A small helical binder against a SelT/SelW/SelH family protein, worked swap by swap

The target is a SelT/SelW/SelH family protein from Anaerolineaceae, a bacterial group; the sequence may be one domain of it. The binder is a minibinder of 69 residues, built from four helices. Every structure and every binding effect described here is a computed prediction, and nothing has been measured.

The target's sequence: MINKLSIEYCVPCQFEKSATDLAAILQDQFGLPKDAITLIPSKKIGTFEVMVNDELIYSKQKSGRLPQPDEIINLILLQKKDRGNG

The starting binder's sequence: GKSKEEVFKEMGLNEEEGEEFYEQLADMIVEVVKEKGLKSREEIKRWFKRQYSESVGDLAEIVLDEMAQ

Modelled complex:
């Protein structure tokens, strides 16, 4: 269950469209209310970081690229399976 | 070419914010050049343009020009 989702992104890098598009896709995919998703603008170069329920699931700093939306969806599904797999 | 201040304006940065971003970019250029083995001004500009944006590529070029002085 997703209680919190945040996307921190570098505004001067022009990552805002990527962040807002990703947020919209995730909101639609998982039926999230608007207050579950937080977009966090940053001026730190290179930032694109996705957190779900206080867990960092994607970091551009580590991967070296912006994520594909399907990639994030799969990471969230894996997170839910790891926690709920009985 | 474009001035540093013109590029900051394109990026939505005021002067203080732009100077901070410039310093962060300068540090990143040093790291990326070492890690990726970039050899020329054009390679560096192209890498930052591709990874971020046209404006970041333009700013990287300005940083390189100022470093060379």
């Amino acid at each position: 269950m997703i209680n919190k989702l945040s996307i921190e992104y570098c505004v001067p890098c022009q990552f805002e469209k990527s962040a807002t598009d990703l947020a919209a896709i995730l909101q639609d995919q998982f039926g999230l209310p608007k207050d579950a998703i937080t977009l966090i603008p940053s001026k730190k170069i290179g930032t694109f970081e996705v957190m779900v329920n206080d867990e960092l699931i994607y970091s551009k700093q580590k991967s070296g690229r912006l994520p594909q939306p399907d990639e994030i969806i799969n990471l969230i599904l894996l997170q839910k399976k790891d926690r709920g797999n009985g | 070419g474009k001035s540093k201040e013109e590029v900051f304006k394109e990026m939505g940065l005021n002067e203080e914010e732009g100077e901070e971003f410039y310093e962060q970019l300068a540090d990143m250029i040093v790291e990326v050049v070492k890690e990726k083995g970039l050899k020329s001004r054009e390679e560096i500009k192209r890498w930052f343009k591709r990874q971020y944006s046209e404006s970041v590529g333009d700013l990287a070029e300005i940083v390189l020009d100022e470093m060379a002085q």

The site on the target combines greasy and charged features. Cys10, Pro12, Cys13, Phe15 and Ile45 offer nonpolar or weakly polar surface, while Lys43, Lys44, Lys60 and Arg65 bring positive charge. Gln14, Gly46, Gln61 and Gly64 complete it. In the starting model, the binder's helix 2 does much of the work: Glu17 forms a salt bridge with Lys43, Phe21 lies against Pro12, Cys13 and Ile45, and Gln24, Leu25 and Met28 all meet Ile45. Met11 and Leu13 touch Pro12, Tyr52 covers Cys13 and Phe15, and Ser53 meets Gln14. Each mutant below is compared with the best design so far, which at first is this starting binder.

How does swapping glutamate 17 to glutamine and leucine 25 to tyrosine, both on helix 2, change affinity for the target? It probably lowers it, so the starting binder stays in place. Glu17 pairs with the target's Lys43, and Leu25 rests on Ile45. The mutant's own contacts can't be modelled with confidence. Glutamine has no charge to offer Lys43, which may be part of the loss, but the two swaps can't be separated.

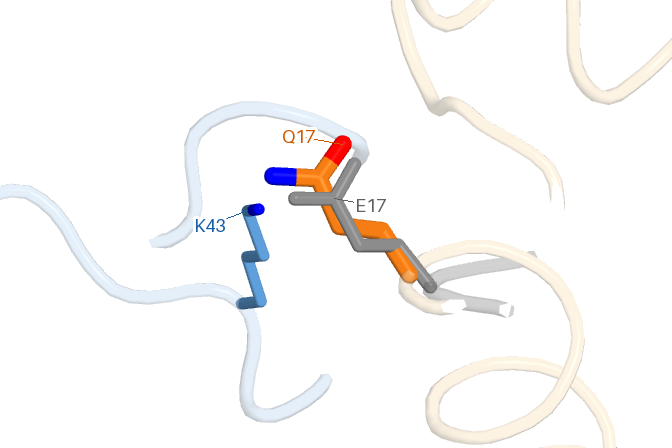
Glutamate 17 to glutamine on the binder, near the target's Lys43, with the old side chain in gray, the new one in orange and the target in blue. Dashes in these pictures mark polar contacts in a single prediction; a bond that most other predictions lack is treated as absent in the text.

Would swapping lysine 9 to arginine on helix 1 and leucine 25 to alanine on helix 2 hurt the binder's grip on the target? No, the prediction is that it improves it, and this mutant becomes the best design so far. Residue 9 has no steady target contact before or after. Leu25 rests on Ile45, whereas Ala25 only grazes it. Elsewhere, Phe21 reaches Lys43, Gln24 hydrogen-bonds to the backbone of Lys43, and Ser53 does the same with Cys13; Glu17 loses its packing on Lys43 and Tyr52 its contact with Cys13. Perhaps the smaller side chain lets its neighbors settle closer, though the swaps came as a pair.

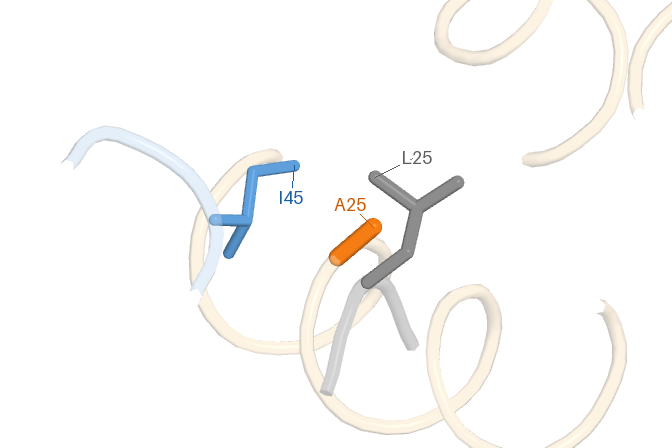
Leucine 25 to alanine on the binder, beside the target's Ile45.

Claim: the mutant with aspartate 65 swapped to asparagine, on helix 4, is a better binder than the best design so far. Agree or disagree? Disagree; it is predicted to be about equal, and it isn't carried forward. Neither the aspartate nor the asparagine has a steady contact with the target. Removing a charge this far from the interface would be expected to matter little.

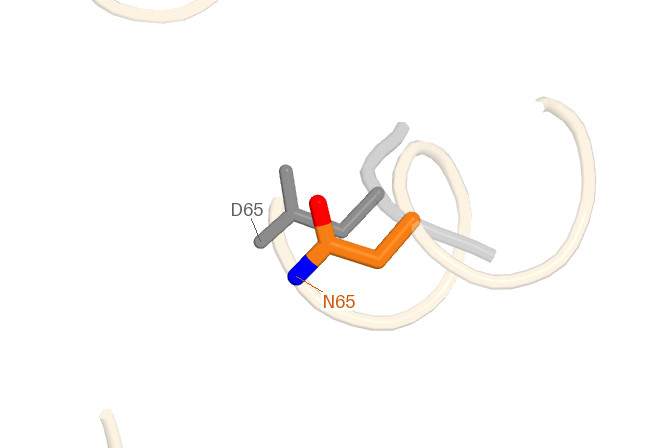
Aspartate 65 to asparagine on the binder, with no target residue close enough to be drawn.

Tell me whether swapping phenylalanine 21 to methionine on helix 2 and serine 55 to glycine on helix 4 gains or loses affinity for the target. It loses affinity, by prediction, and the best design so far stands. Phe21 covers Cys10, Pro12, Lys43 and Ile45, and Ser55 hydrogen-bonds to Gln14. The mutant's contacts are uncertain. Glycine has no side chain to bond with, and methionine lacks an aromatic ring, so either swap could contribute.

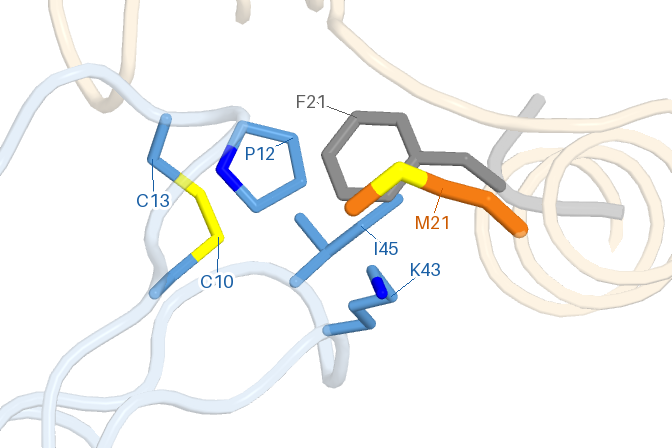
Phenylalanine 21 to methionine on the binder, among the target's Cys10, Pro12, Cys13, Lys43 and Ile45.

Is a mutant with methionine 28 swapped to glutamate on helix 2 and arginine 41 to lysine on helix 3 worth synthesizing if the goal is tighter predicted binding? Yes, likely so: the predicted gain is large, and this becomes the best design so far. Residue 28 lies against Ile45 both before and after, while residue 41 has no steady target contact either way. Tyr52 gains contact with Ile45, and Gln24 loses Lys44. These modest shifts don't explain so large a gain, and the pair leaves the credit unassigned.

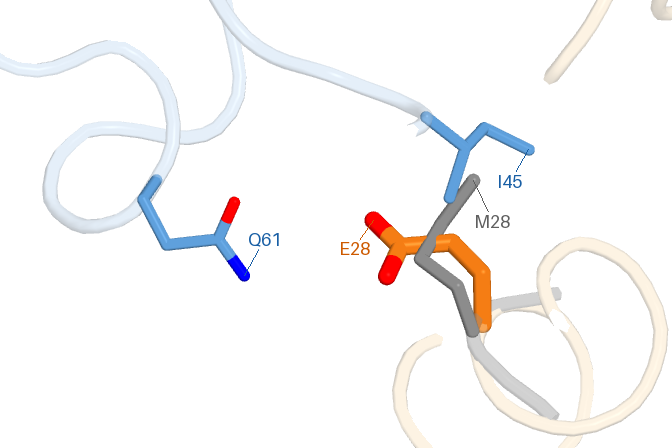
Methionine 28 to glutamate on the binder, near the target's Ile45 and Gln61.

Would a mutant with glutamine 51 swapped to leucine on helix 3 and serine 55 to arginine on helix 4 be preferred over the best design so far? No, the existing design is predicted to bind far better, and it remains the reference. Gln51 lightly touches Phe15, Lys60, Gly64, Arg65 and Leu66; Leu51 keeps only the first three. Residue 55 grazes Gln14 in both models. Leu13 gains Lys43, but Glu10 loses a backbone hydrogen bond to Gln14 and Val56 its contact with Cys13. A greasy leucine probably suits the polar, positive surroundings of residue 51 poorly, though Arg55 may share the blame.

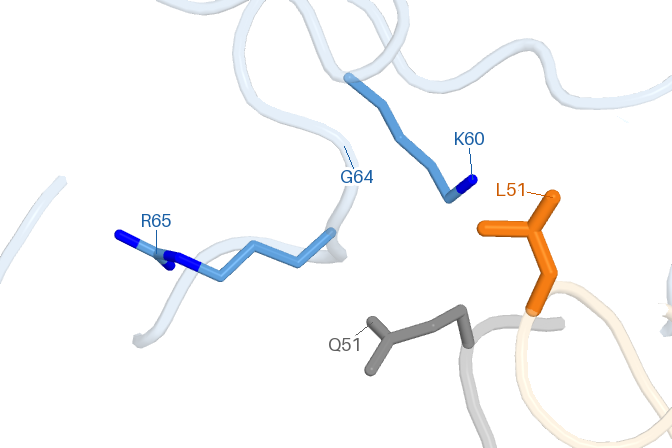
Glutamine 51 to leucine on the binder, near the target's Lys60, Gly64 and Arg65.

How does swapping glutamine 24 to aspartate on helix 2 and glutamine 51 to isoleucine on helix 3 change affinity for the target? It probably lowers it a great deal, so the mutant is dropped. Gln24 hydrogen-bonds to the backbones of Lys43 and Ile45 and lies on Ile45. Asp24 has a salt bridge with Lys44 instead. Ile51 still has light contacts with Phe15, Lys60, Gly64 and Arg65, and Phe21 loses Cys13. The new charge pair apparently doesn't repay what is lost, but the share due to each swap is unknown.

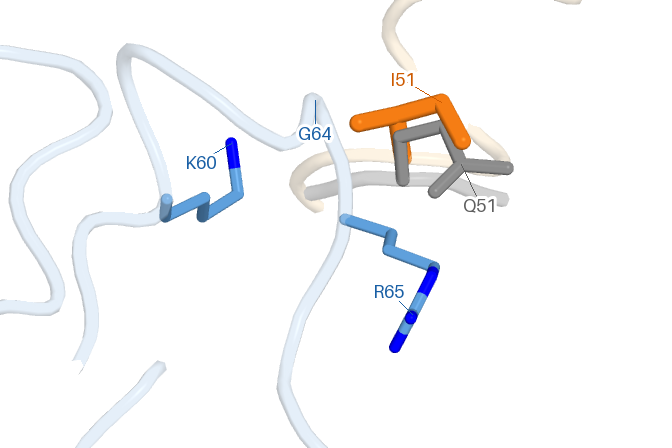
Glutamine 51 to isoleucine on the binder, near the target's Lys60, Gly64 and Arg65.

Would swapping glutamine 24 to tryptophan, alone, hurt the binder's grip on the target? Yes, it is predicted to weaken binding severely, and the best design so far is unchanged. The glutamine's side chain bonds to the backbones of Lys43 and Ile45. No reliable position emerges for the tryptophan. It is much bulkier and can't readily replace both of those hydrogen bonds, which is a likely reason for the loss.

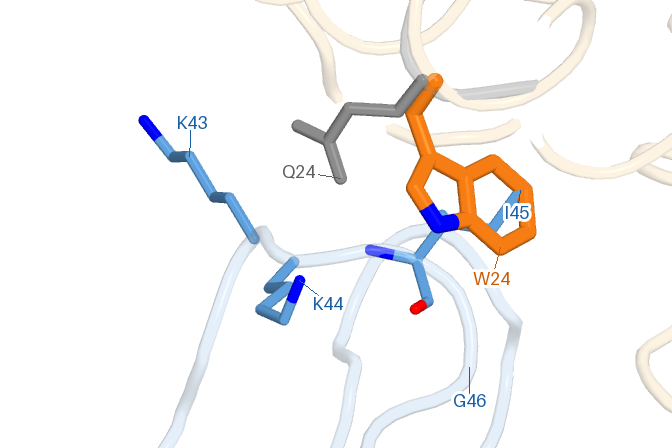
Glutamine 24 to tryptophan on the binder, near the target's Lys43, Lys44, Ile45 and Gly46.

Claim: the mutant with phenylalanine 21 swapped to valine is a better binder than the best design so far. Agree or disagree? Disagree; it is predicted to bind far worse, and it goes no further. Phe21 sits on helix 2 against Cys10, Pro12, Cys13 and Ile45. The valine's contacts can't be placed with confidence, but it is smaller and has no ring, so it probably covers less of this patch. Here the swap stands alone, so the predicted loss belongs to it.

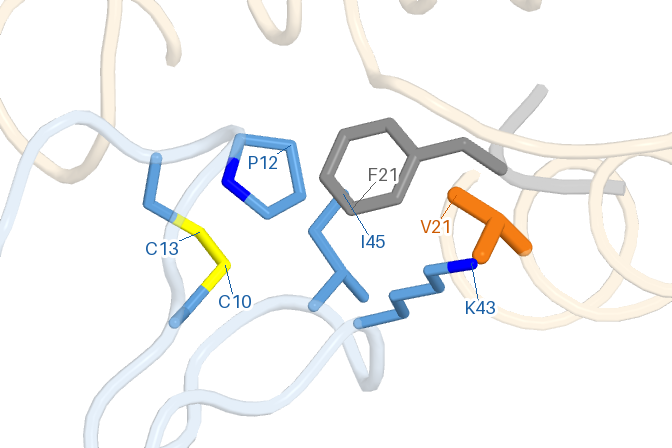
Phenylalanine 21 to valine on the binder, among the target's Cys10, Pro12, Cys13, Lys43 and Ile45.

Tell me whether swapping tryptophan 47 to tyrosine and glutamine 51 to glutamate, both on helix 3, gains or loses affinity for the target. It gains affinity, by prediction, and becomes the best design so far. Residue 47 only brushes Gly64 before and after. Glu51 keeps light contact with Phe15, Lys60, Gly64 and Arg65 but not Leu66. Ala25 and Ile29 now meet Ile45, while Phe21 gives up Cys13. A negative charge near Lys60 and Arg65 is plausibly welcome, although Tyr47 arrived with it.

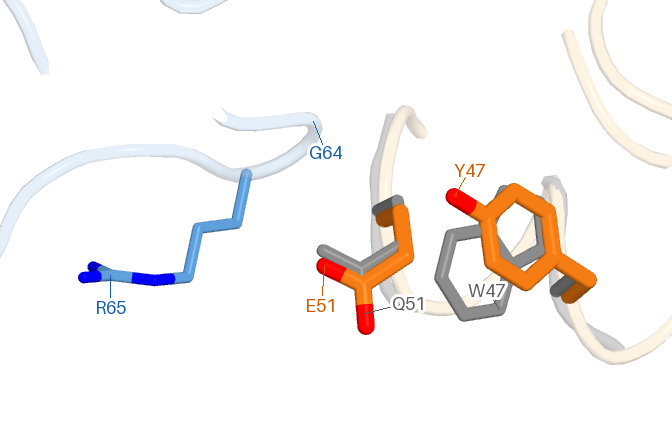
Tryptophan 47 to tyrosine and glutamine 51 to glutamate on the binder, near the target's Gly64 and Arg65.

Is a mutant with alanine 25 swapped back to leucine worth synthesizing if the goal is tighter predicted binding? No, it is predicted to bind less well, and the alanine stays. Both side chains lie against Ile45. With leucine, Phe21 and Tyr52 gain Cys13 and Tyr52 hydrogen-bonds to Lys60, but Glu17 loses its salt bridge with Lys43, Phe21 loses Cys10, and Glu10 loses its backbone bond to Gln14. The larger side chain may disturb its neighbors more than it helps.

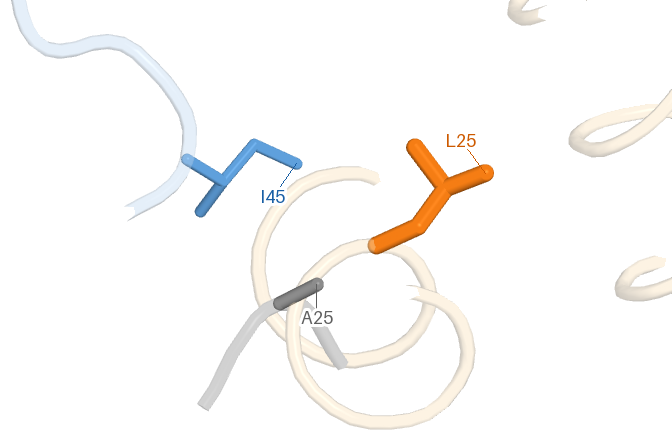
Alanine 25 to leucine on the binder, beside the target's Ile45.

Would a mutant with glutamate 51 swapped to threonine on helix 3 and valine 56 to threonine on helix 4 be preferred over the best design so far? No, the existing design is predicted to bind far better, and it is kept. Thr51 retains light touches on Phe15, Lys60 and Gly64 but loses Arg65. Val56 rests on Cys13, while Thr56 only skims Cys13 and Ile45. Ser53 gains contact with Gln14. Losing the negative charge at 51 and a nonpolar side chain at 56 could each cost something.

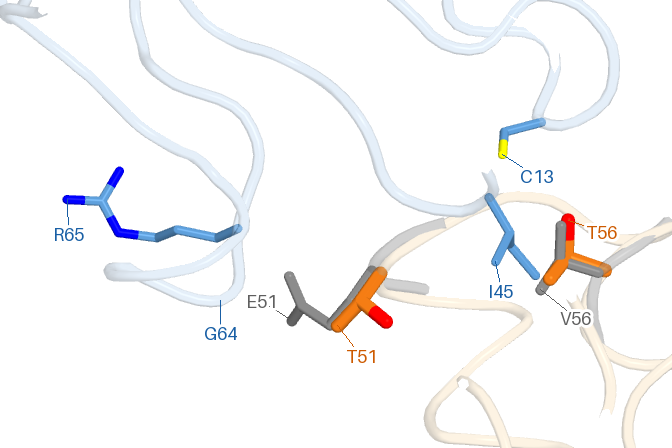
Glutamate 51 to threonine and valine 56 to threonine on the binder, near the target's Cys13, Ile45, Gly64 and Arg65.

How does swapping glutamate 28 to glutamine on helix 2 and tyrosine 52 to phenylalanine on helix 3 change affinity for the target? It probably lowers it greatly, so neither swap is kept. Residue 28 touches Ile45 in both models. Tyr52 covers Phe15, Ile45 and Gly46, whereas Phe52 keeps Ile45 and Gly46 only. Phenylalanine lacks tyrosine's hydroxyl, and glutamine lacks glutamate's charge; which matters more can't be told from this pair.

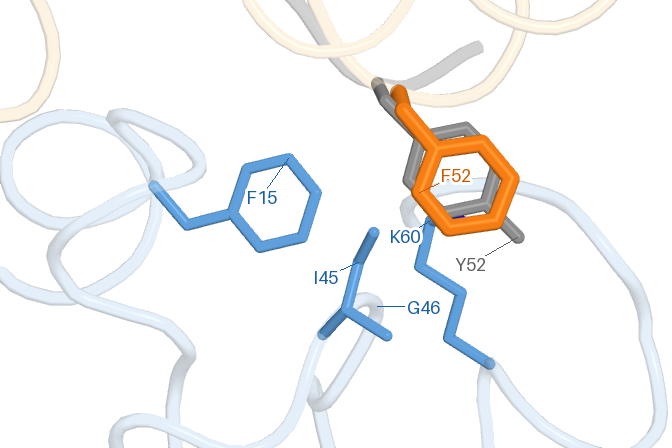
Tyrosine 52 to phenylalanine on the binder, near the target's Phe15, Ile45, Gly46 and Lys60.

Would swapping glutamate 28 to lysine, alone, hurt the binder's grip on the target? No, the prediction is that it improves it, and this mutant becomes the best design so far. Lys28 still lies on Ile45 and adds a hydrogen bond to Gln61. Leu13 gains Lys43 and Phe21 regains Cys13, while Ala25 and Ile29 lose their packing on Ile45. The new bond to Gln61 is the likeliest benefit, since the long lysine chain keeps its old neighbor as well.

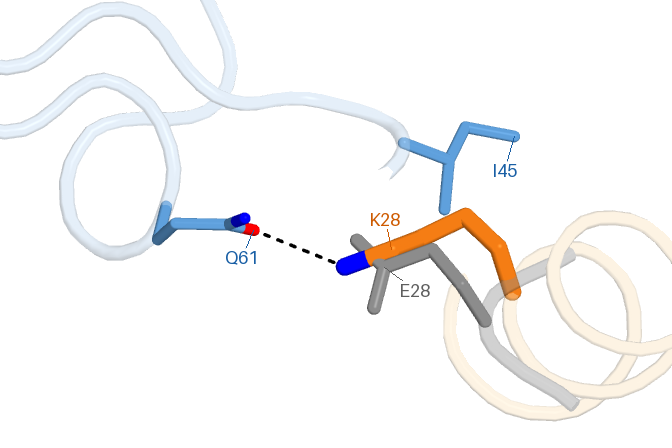
Glutamate 28 to lysine on the binder, near the target's Ile45 and Gln61.

Claim: the mutant with methionine 11 swapped to tyrosine on helix 1 and valine 56 to tyrosine on helix 4 is a better binder than the best design so far. Agree or disagree? Disagree; it is predicted to bind far worse, and it is set aside. Met11 rests on Pro12 and Val56 on Cys13. Neither tyrosine can be placed reliably. Both are larger than the residues they replace, so crowding is a possible cause, at one site or both.

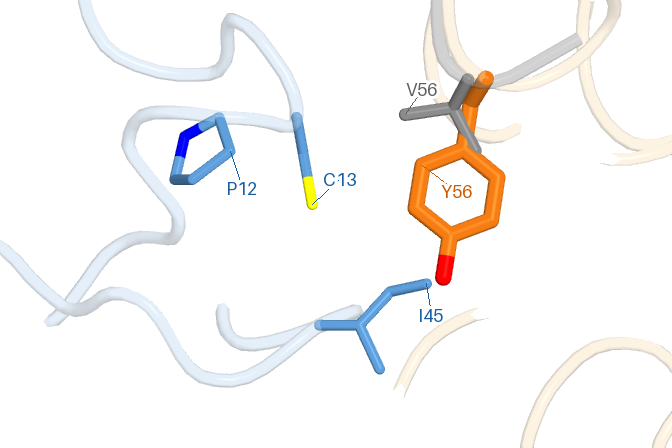
Valine 56 to tyrosine on the binder, near the target's Pro12, Cys13 and Ile45.

Tell me whether swapping leucine 13 to phenylalanine, in the loop after helix 1, and tyrosine 47 to phenylalanine, on helix 3, gains or loses affinity for the target. It loses affinity, heavily by prediction, and the best design so far holds. Leu13 touches Pro12 and Lys43; Phe13 keeps only Pro12. Residue 47 loses its faint contact with Gly64. Ala25 and Ile29 gain Ile45, but Gln24 loses it, and Phe21 loses Cys10 and Cys13. The bulkier residue 13 may unsettle Phe21, though the swaps aren't separated.

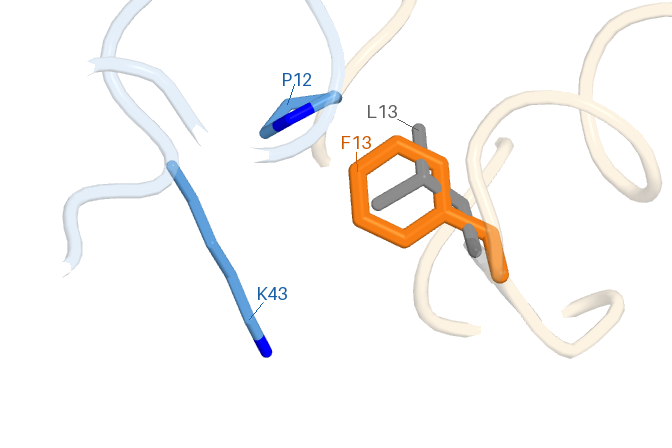
Leucine 13 to phenylalanine on the binder, near the target's Pro12 and Lys43.

Is a mutant with glutamate 10 swapped to isoleucine, on helix 1, worth synthesizing if the goal is tighter predicted binding? Probably not; predicted binding looks unchanged, and the glutamate remains. Glu10 only skims Gln14. In the mutant, residue 10 hydrogen-bonds to Gln14 through its backbone, while Ser55 loses its own bond to Gln14. One bond gained and one lost would fit a level result.

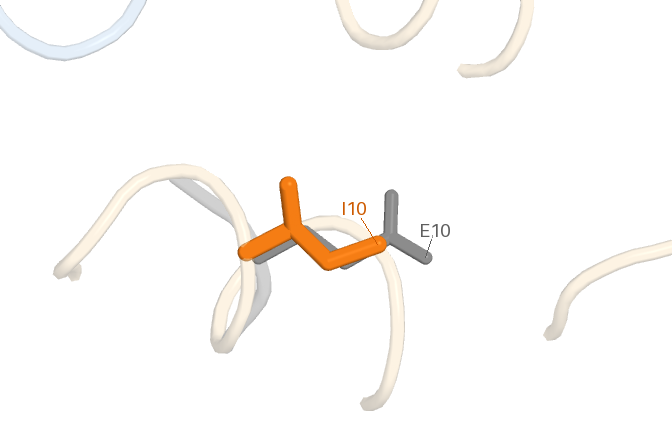
Glutamate 10 to isoleucine on the binder, with no target residue close enough to be drawn.

Would a mutant with phenylalanine 21 swapped to leucine and alanine 25 to proline, both on helix 2, be preferred over the best design so far? No, the existing design is predicted to bind far better, and it stays. Phe21 spans Cys10, Pro12, Cys13 and Ile45, and Ala25 grazes Ile45. The mutant's contacts are unclear. Proline tends to break helices, and leucine lacks the aromatic ring, so both swaps are suspects.

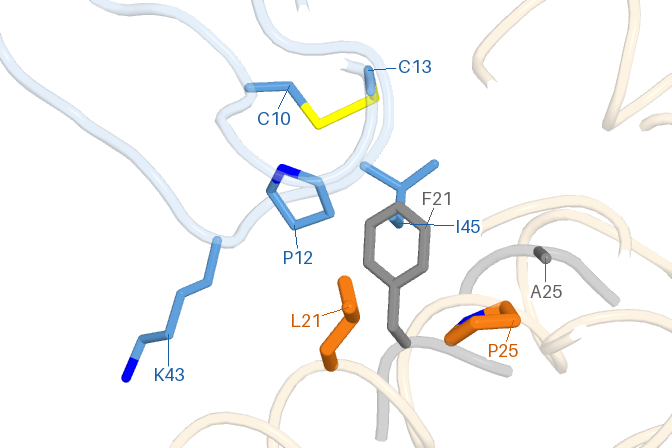
Phenylalanine 21 to leucine and alanine 25 to proline on the binder, among the target's Cys10, Pro12, Cys13, Lys43 and Ile45.

How does swapping phenylalanine 21 to methionine, this time alone, change affinity for the target? It probably lowers it sharply, and the phenylalanine is kept. Met21 touches Pro12, Lys43 and Ile45 but loses Cys10 and Cys13. Lys28 also loses both Ile45 and its hydrogen bond to Gln61. Methionine is greasy but not aromatic, and it seems unable to cover the whole patch.

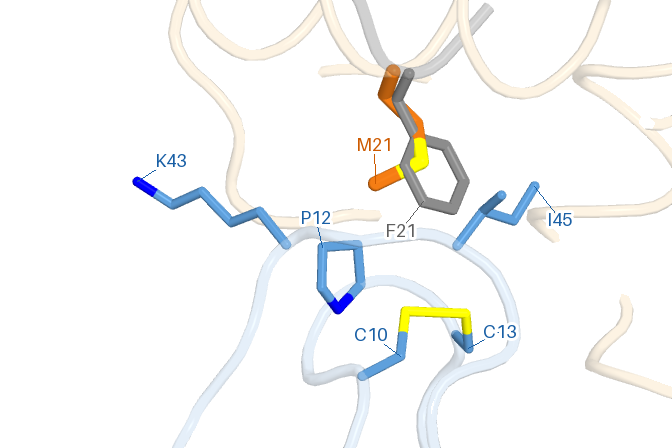
Phenylalanine 21 to methionine on the binder, among the target's Cys10, Pro12, Cys13, Lys43 and Ile45.

So the overall best is the mutant that brought in lysine 28. Against the starting binder it carries arginine 9, alanine 25, lysine 28, lysine 41, tyrosine 47 and glutamate 51. It is predicted to bind far better than the start, and its modelled interface is confident.

The best binder's sequence: GKSKEEVFREMGLNEEEGEEFYEQAADKIVEVVKEKGLKSKEEIKRYFKREYSESVGDLAEIVLDEMAQ

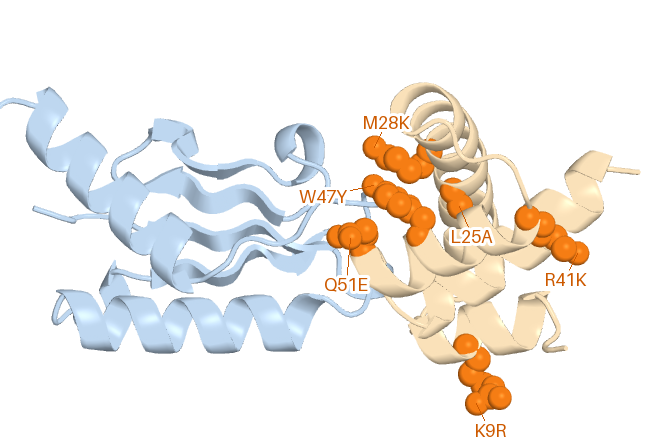
The whole complex, with the target in pale blue, the binder in pale orange and the side chains that differ from the start as orange spheres.

What does this target want from a binder? The predictions favor a large aromatic side chain at 21, spread over Cys10, Pro12, Cys13 and Ile45; valine and methionine each fall short there alone, and leucine does so alongside a proline. They favor glutamine at 24, whose side chain bonds to the backbones of Lys43 and Ile45, and a small alanine at 25, since leucine is predicted to be worse when restored alone. At 28, lysine is predicted to beat glutamate, reaching Gln61 while still touching Ile45.

Other lessons are less certain, because the swaps came in pairs. Glutamate at 51 suits a positively charged neighborhood, and leucine, isoleucine and threonine all appear in losing pairs. Glutamate 17 facing Lys43, tyrosine at 52, and modest greasy residues at 11, 13 and 56 near Pro12 and Cys13 all look worth keeping. Positions 10 and 65 seem tolerant of the one swap tried at each. What the predictions advise against most clearly is shrinking or replacing the ring at 21, putting tryptophan at 24, or refilling the space at 25.